User: The target is a bacterial lipoprotein.

Target sequence: MKKFILVLGASCLLAGCGSQNLAPLEDKTTKLRDNNHQLKLDIQQLNEDISNQKSKIAGLQQDKENSKKTSSNKLKIKNLKASSDYYDKIANAIGDYRNVESDVSKNKGKKDVQDKLDKISNEIDEAYSKYKSSIDSDSKSEEDKQKRKEISKFDKDLSSAMDKIRNGYQSKDSKQIKKGQQKLATVSSNIS

Starting binder sequence: RDRDRDRDRDRDRDRRARRAREQLEQEKAIDEIKTQRAKVLLNPSKSSDPVYRKIFKALAKMAL

Predicted structure:
């Protein structure tokens, strides 16, 4: 009787203690499990958002670099067109002088020869003036900087040679004409 | 809204494609100008007069 009541009382206590003590713990465990599941879903969503933002940042960085390259290429095209126009005009001016060189060397003081020399000298100077006004000197390209230096040096030497020839013909000074022609023959040597 | 996000993504893709074509066209234009410049200047460089041949070759070299 006393042992059976203790066993029943212990079973009731074990059942009651187990049920009452475990019920609050099972409820907290269920809430923690649900919170952990929600946190995992939130982490997954955040990871997707981070991945999407990384892709957008990478795309924007590429767009920025492409925009810089596009702007740089626009400047290169502008400068190439300016230098190409210069080379065409200079080639024509040198050809015009070539056609009159024999008459210049004769040193006869002819008005039409002087007019041709004056025109040639003006064509050379105008070609360089237009080149300078057509380029963007702010280009940071080493190719564009080197091109500007080459054209500047070539213009200086060519213009100086043509001025000596023109002024020598005007004053009928054969020595000055020959010095100018000698300088013309050497304009190419500074380009390498 | 998802439609706005899709429209932004399509717009970004189209803009990148347009810029890539523009870059390719620009690079092609640069090469064509240099080639045409060298071609035009090399013809006079065949002159029999060595003074003018050197001058025109220098112009052609500067065009490259």
């Amino acid at each position: 009787m006393k042992k059976f009541i203790l066993v029943l009382g212990a079973s009731c206590l074990l059942a009651g203690c187990g049920s009452q003590n475990l019920a609050p713990l099972e409820d907290k465990t269920t809430k923690l499990r649900d919170n952990n599941h929600q946190l995992k879903l939130d982490i997954q969503q955040l990871n997707e958002d981070i991945s999407n933002q990384k892709s957008k940042i990478a795309g924007l960085q590429q767009d920025k670099e492409n925009s810089k390259k596009t702007s740089s290429n626009k400047l290169k095209i502008k400068n190439l067109k300016a230098s190409s126009d210069y080379y065409d005009k200079i080639a024509n001016a040198i050809g015009d002088y070539r056609n009159v060189e024999s008459d210049v060397s004769k040193n006869k003081g002819k008005k039409d020869v002087q007019d041709k020399l004056d025109k040639i000298s003006n064509e050379i100077d105008e070609a360089y003036s237009k080149y300078k006004s057509s380029i963007d000197s702010d280009s940071k390209s080493e190719e564009d900087k080197q091109k500007r230096k080459e054209i500047s040096k070539f213009d200086k030497d060519l213009s100086s040679a043509m001025d000596k020839i023109r002024n020598g013909y005007q004053s009928k000074d054969s020595k000055q004409i020959k010095k100018g022609q000698q300088k013309l023959a050497t304009v190419s040597s500074n380009i390498s | 809204r998802d439609r706005d996000r899709d429209r932004d993504r399509d717009r970004d893709r189209d803009r990148r494609a347009r810029r890539a074509r523009e870059q390719l066209e620009q690079e092609k234009a640069i090469d064509e100008i240099k080639t045409q410049r060298a071609k035009v200047l090399l013809n006079p460089s065949k002159s029999s007069d060595p003074v003018y041949r050197k001058i025109f070759k220098a112009l052609a070299k500067m065009a490259l």

All structures and binding changes here come from computation, and none has been observed in an experiment.

In the binder's first helix, Gln23 rests against the target's Lys69 and hydrogen-bonds to the backbone of Asn66. Does the Gln23Met mutant hold the target more tightly?

Expert: Seemingly not; its predicted grip stays similar. Methionine keeps the Lys69 contact but cannot make the hydrogen bond, which suggests that bond contributes little. The starting design remains the parent.

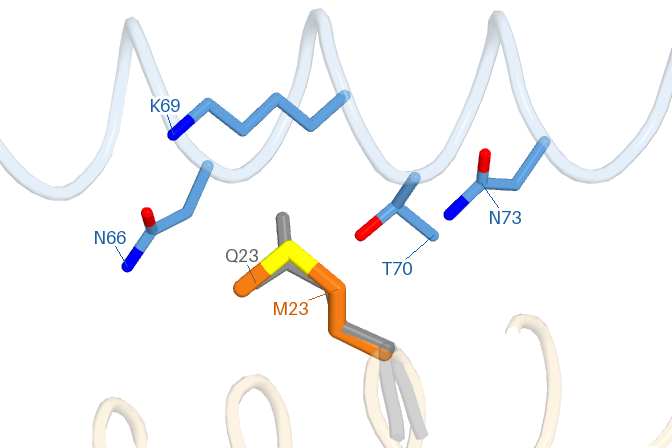
Gln23Met near the target's Asn66 and Lys69, with the old side chain gray, the new one orange and target residues blue. In every panel, a dashed line is a polar contact in that particular model; the text follows the consensus of the predictions, so the two can differ.

User: Next door, the binder's Glu22 leans on the target's Thr70. With Glu22Gln, would binding get stronger?

Expert: No, predicted binding stays about the same. Glutamine has nearly the same shape and still meets Thr70, so the charge appears dispensable. The edit is not kept.

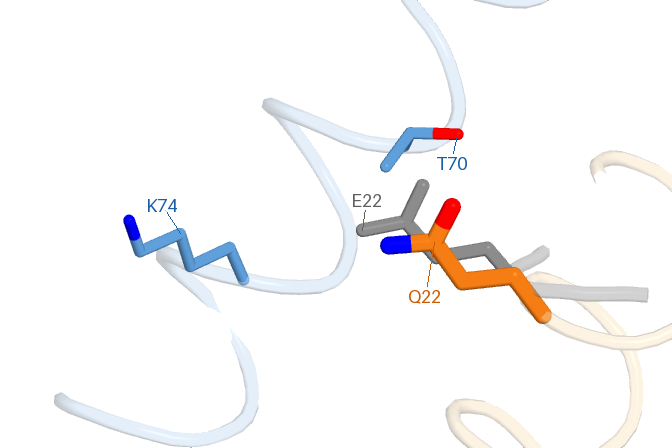
Glu22Gln with the target's Thr70 and Lys74.

User: In the binder's second helix, Ala58 sits against the target's Ser188 and Ile191. Is binding lost with Ala58Tyr?

Expert: Yes, predicted binding declines, and the edit is dropped. The mutant has no reliable placement on the target, so its contacts are uncertain. A broad, rigid ring may simply fit this spot poorly.

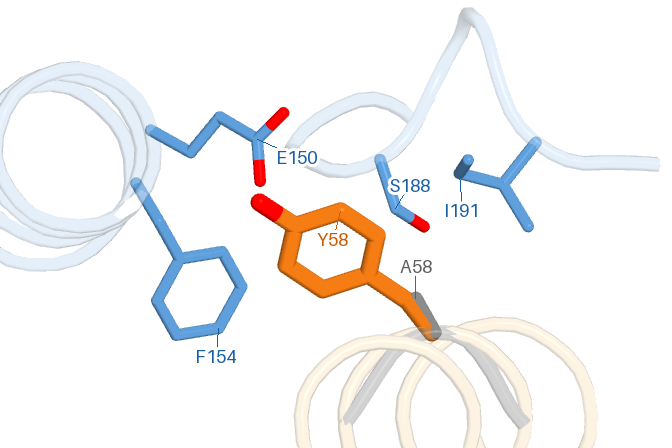
Ala58Tyr with the target's Phe154, Ser188 and Ile191.

User: Arg19, in the binder's first helix, only grazes the target's Asn66 and Ser67. In which direction does Arg19Met push binding?

Expert: Upward, in the prediction. Met19 settles against both residues, and the binder's Arg16 gains a hydrogen bond to the backbone of the target's Gly59. An uncharged, flexible chain probably lies on this surface more easily than arginine, whose charged tip favors water. This mutant becomes the parent.

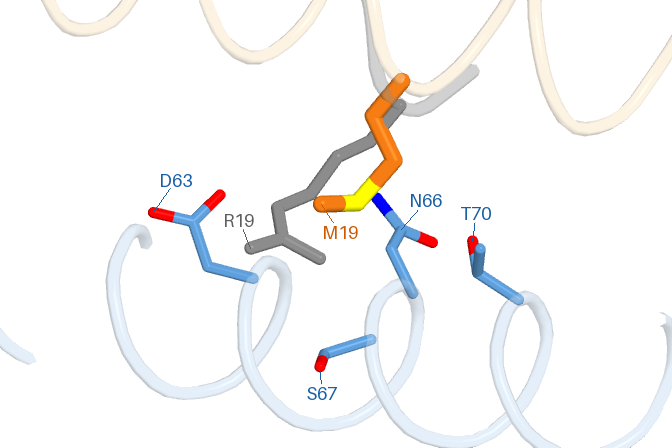
Arg19Met beside the target's Asn66 and Ser67.

User: Phe56, in the binder's second helix, covers the target's Ala91 and Ile94. Does Phe56Trp tighten the hold?

Expert: Apparently not; the modelled grip is similar. Tryptophan touches Ala91 but no longer Ile94, so the larger ring brings no extra packing. The parent keeps phenylalanine.

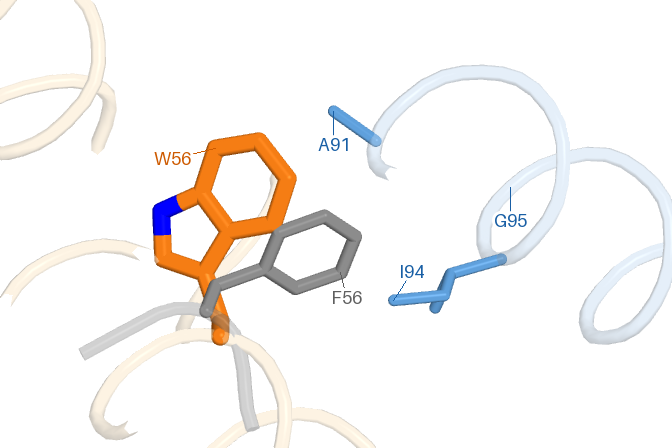
Phe56Trp with the target's Ala91, Ile94 and Gly95.

User: Near the binder's C-terminus, Met62 nestles among the target's Tyr87, Ile151, Phe154 and Ile191, and its backbone hydrogen-bonds to Tyr87 and Lys147. If the binder carried Met62Leu, would binding strengthen?

Expert: Yes, it is predicted to strengthen. Leu62 keeps the Lys147 bond and lies against Glu150, Ile151, Phe154 and Ile191, though it loses Tyr87 in this model. The contacts alone don't explain the gain, but leucine is less flexible and may give up less freedom on entering this largely hydrophobic pocket. The edit joins Arg19Met in the parent.

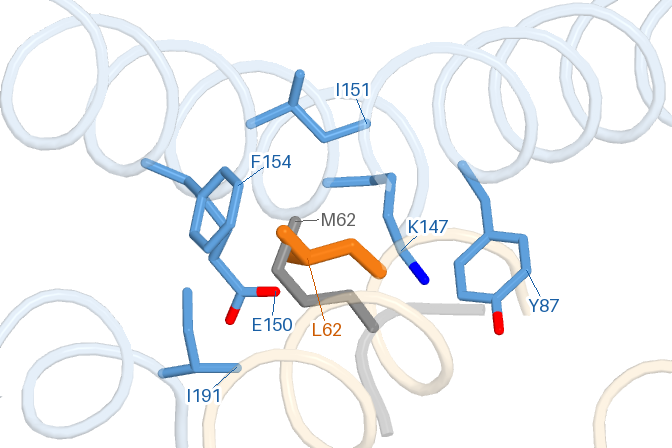
Met62Leu among the target's Tyr87, Lys147, Ile151, Phe154 and Ile191.

User: The binder's Ile30, in the first helix, packs against the target's Lys76, Ile77 and Leu80, while its Lys61, in the second, just brushes Lys147. Is binding lost with Ile30Arg and Lys61Arg together?

Expert: Yes, predicted binding falls sharply. Arg30 finds no stable partner, and Arg61 only skims the target's Ile191 and Ser192. The binder shifts, and its Arg16 loses a salt bridge to the target's Asp63. Putting a charge on a hydrophobic patch is the likelier cause, but this mutant cannot separate the edits. Neither is kept.

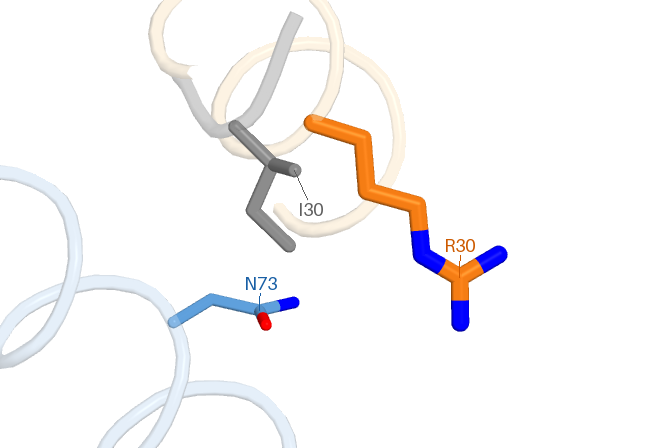
Ile30Arg near the target's Asn73, with the old binder overlaid on the new pose.

User: Back at the binder's Ala58, against the target's Ser188 and Ile191, which way does Ala58Glu move binding?

Expert: Nowhere; the prediction stays put. Glu58 touches Phe154 and Ser188 and hydrogen-bonds to the backbone of Ser189. The site thus accepts a longer side chain, perhaps because glutamate can bend where tyrosine's ring cannot. The cost of partly burying a charge may offset the new bond. Alanine stays.

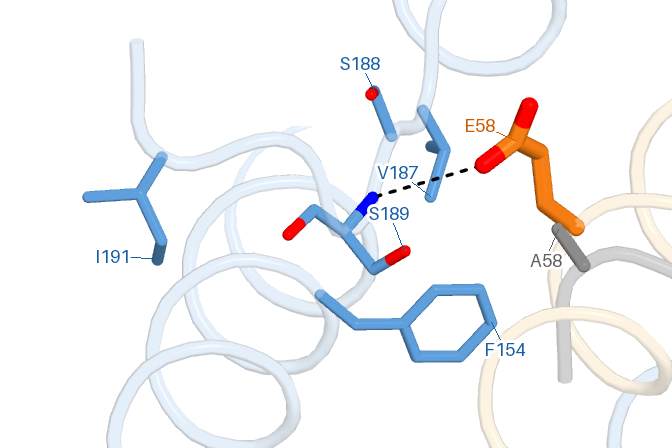
Ala58Glu with the target's Phe154, Ser188 and Ser189.

User: Arg16, in the binder's first helix, lies against the target's Asp63 and forms a salt bridge with it. Does the Arg16Ala mutant grip more tightly?

Expert: Seemingly not; its predicted grip loosens. Alanine makes no lasting contact with the target. It has neither the reach nor the charge to pair with Asp63, which probably accounts for the decline. Arg16 is retained.

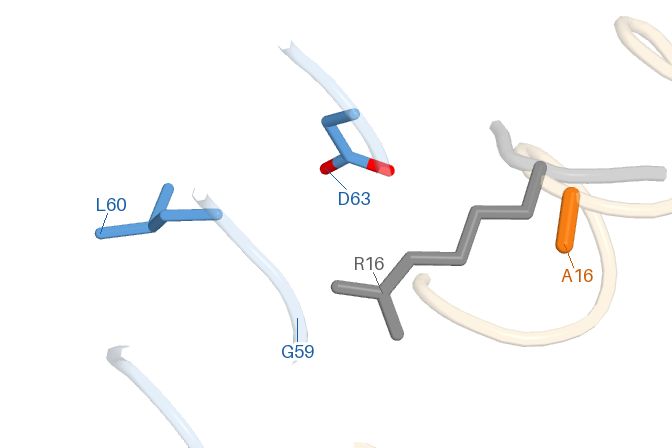
Arg16Ala with the target's Gly59 and Asp63.

User: Late in the binder's first helix, Val40 and Leu41 have no consistent target contact in the parent. Would Val40Lys with Leu41Phe strengthen binding?

Expert: Yes, the model expects stronger binding. Lys40 forms a salt bridge with the target's Asp88, and Phe41 rests on Tyr87 and Ala91, although the binder's Phe56 loses touch with Ala91 and Ile94. Both new residues suit their partners, charge against opposite charge and ring against ring, but neither can be credited alone. Both enter the parent.

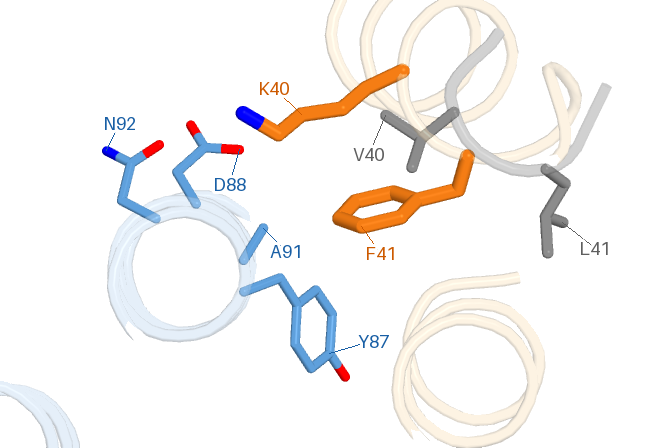
Val40Lys and Leu41Phe with the target's Tyr87, Asp88 and Ala91, the old binder overlaid on the new pose.

User: Also in the binder's first helix, Arg11 has no regular partner. Arg37 lies on the target's Tyr87 and hydrogen-bonds to Ser83, Ser84 and the backbone of Leu80. Is binding lost with Arg11Tyr plus Arg37Lys?

Expert: Yes, computed binding drops steeply. Tyr11 stays clear of the target. Lys37 bonds to Ser83 and touches Ser84, but loses the other hydrogen bonds and the Tyr87 contact. That casts suspicion on position 37, without isolating it. The parent is unchanged.

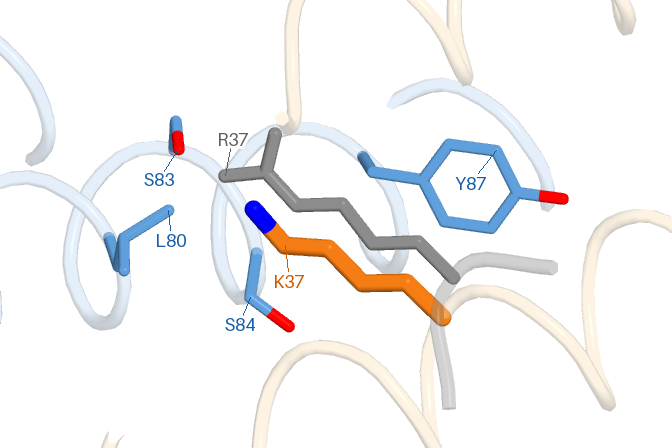
Arg37Lys with the target's Leu80, Ser83, Ser84 and Tyr87.

User: In which direction does Ile30Arg alone push binding, replacing the binder residue that rests on the target's Lys76, Ile77 and Leu80?

Expert: Far downward, by prediction, so this edit is damaging without Lys61Arg. No dependable binding arrangement emerges. Isoleucine likely anchors the helix on Ile77 and Leu80, whereas arginine would bring a positive charge to that greasy patch, right beside Lys76. Ile30 stays.

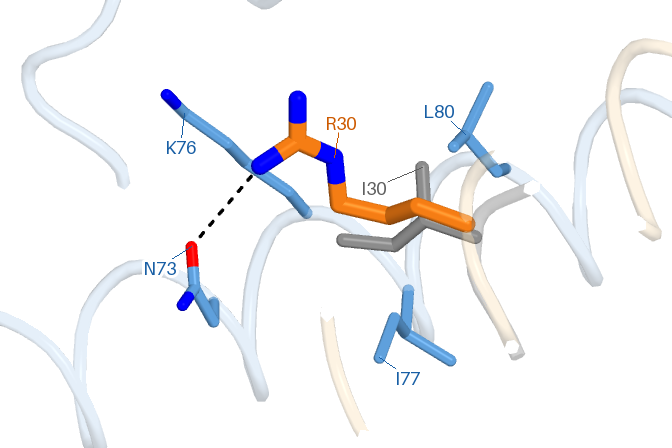
Ile30Arg with the target's Lys76, Ile77 and Leu80.

User: In the current parent, the binder's Lys61 lightly touches the target's Ser189. Does Lys61Arg alone give a tighter hold?

Expert: Seemingly not; the predicted hold is similar. Arg61 merely grazes Ser188, as suits a peripheral position where either basic residue will do. This supports Ile30Arg as the cause of the earlier pair's decline. The parent keeps lysine.

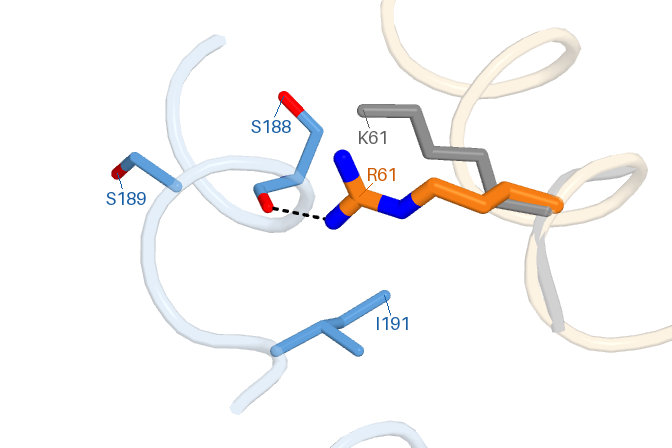
Lys61Arg near the target's Ser188 and Ser189.

User: If the binder carried only Arg37Lys, changing the residue that engages the target's Leu80, Ser83, Ser84 and Tyr87, would binding get stronger?

Expert: No, it is predicted to weaken greatly. Lys37 still meets Ser84 and Tyr87 and even forms a salt bridge with Asp88, but the bonds to Ser83 and the Leu80 backbone are gone. Charge alone appears insufficient: arginine's broad, flat tip can span several hydrogen-bond acceptors that lysine's single amine probably cannot reach together. Arg37 remains.

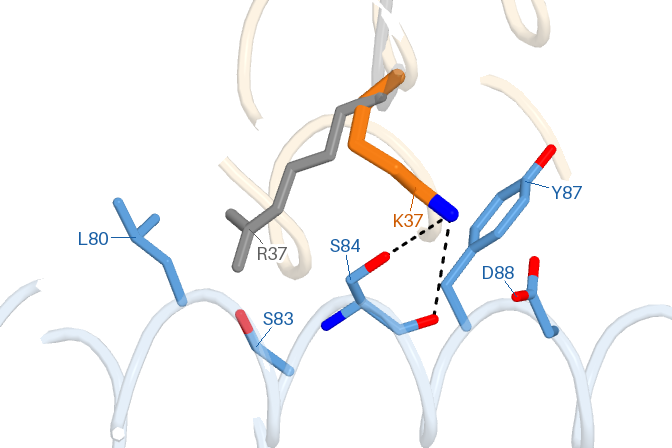
Arg37Lys with the target's Leu80, Ser83, Ser84, Tyr87 and Asp88.

User: Is binding lost when Ile30Arg and Arg37Lys are combined, altering the binder's contacts with both the target's Lys76 to Leu80 patch and its Ser83 to Tyr87 stretch?

Expert: Yes, predicted binding declines heavily, as with each edit alone. The model cannot place this binder with confidence. Presumably two supports of the same helix are removed, and neither edit compensates for the other. Both are discarded.

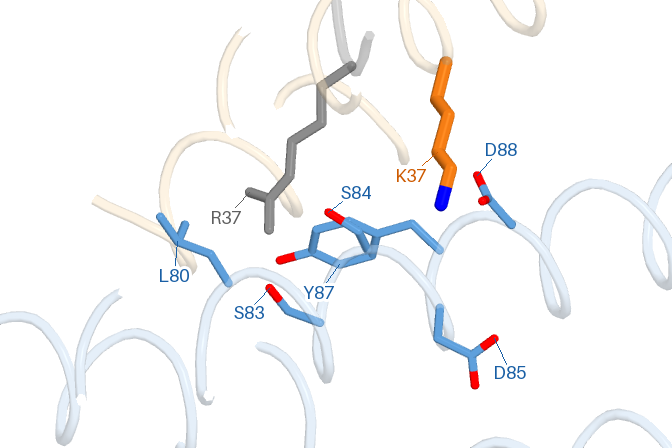
Arg37Lys near the target's Ser83, Ser84 and Tyr87, with the mutant overlaid on the parent's pose.

User: Asp10 and Ala20, in the binder's first helix, make no sustained contact with the target. Where do Asp10Glu and Ala20Leu together take binding?

Expert: Nowhere; computed binding stays about level. Neither longer side chain engages the target, which likely explains the lack of effect. The pair is not carried forward.

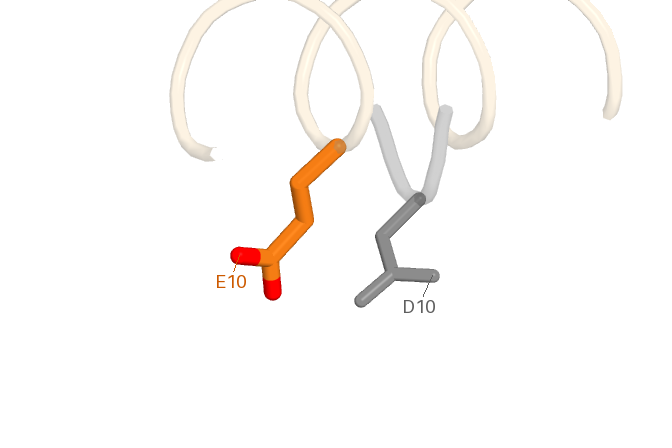
Asp10Glu, with no target residue close enough to be drawn.

User: The binder's Arg11 also stays out of steady contact. Does the Arg11Tyr mutant, without other edits, hold on more tightly?

Expert: It seems not; the predicted grip stays similar. Tyr11 has no partner either, so the earlier drop with Arg11Tyr and Arg37Lys is best attributed to the lysine. The parent keeps Arg11.

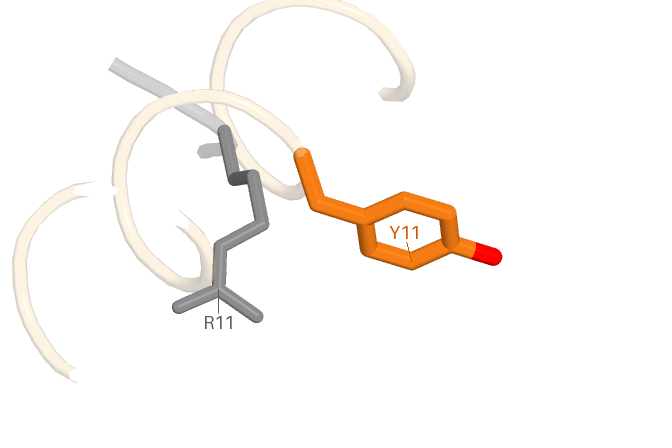
Arg11Tyr, with no target residue near enough to show.

User: Which design is best overall?

Expert: The parent carrying Arg19Met, Val40Lys, Leu41Phe and Met62Leu. It is predicted to bind far better than the starting design, and its interface is modelled with confidence.

Its sequence: RDRDRDRDRDRDRDRRARMAREQLEQEKAIDEIKTQRAKKFLNPSKSSDPVYRKIFKALAKLAL

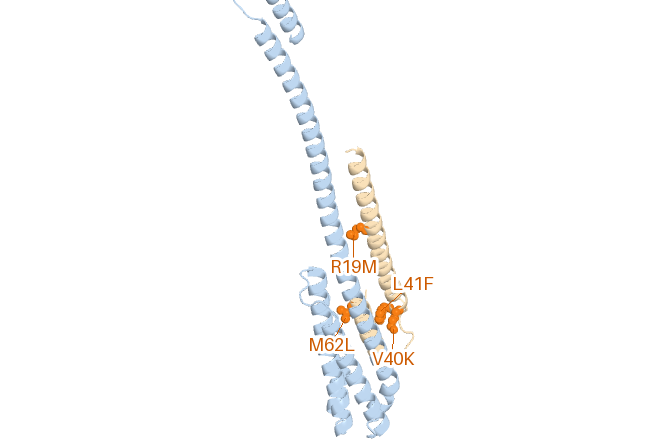
The whole final complex, with the target pale blue, the binder pale orange and the side chains that differ from the start as orange spheres.

User: What does this target want from a binder?

Expert: The predictions favor a first helix with three supports. Ile30 supplies a hydrophobic side chain for the target's Ile77 and Leu80. Arg37 spans the target's Leu80 backbone, Ser83 and Ser84, and Arg16 supplies a long, positive partner for its Asp63. They also favor uncharged Met19 against the target's Asn66, and Lys40 and Phe41, assessed only together, against its Asp88, Tyr87 and Ala91.

On the second helix, they favor Leu62 in the pocket lined by the target's Ile151 and Phe154. The binder's Tyr52, Ile55 and Leu59 cover more hydrophobic surface around the target's Ile90, Ile94 and Leu184, though no mutant probes them. The substitutions tried at binder positions 10, 11, 20, 22, 23, 56 and 61 make little predicted difference.

The edits to avoid are alanine at 16, tyrosine at 58 and, above all, arginine at 30 or lysine at 37, where even keeping the charge does not preserve predicted binding.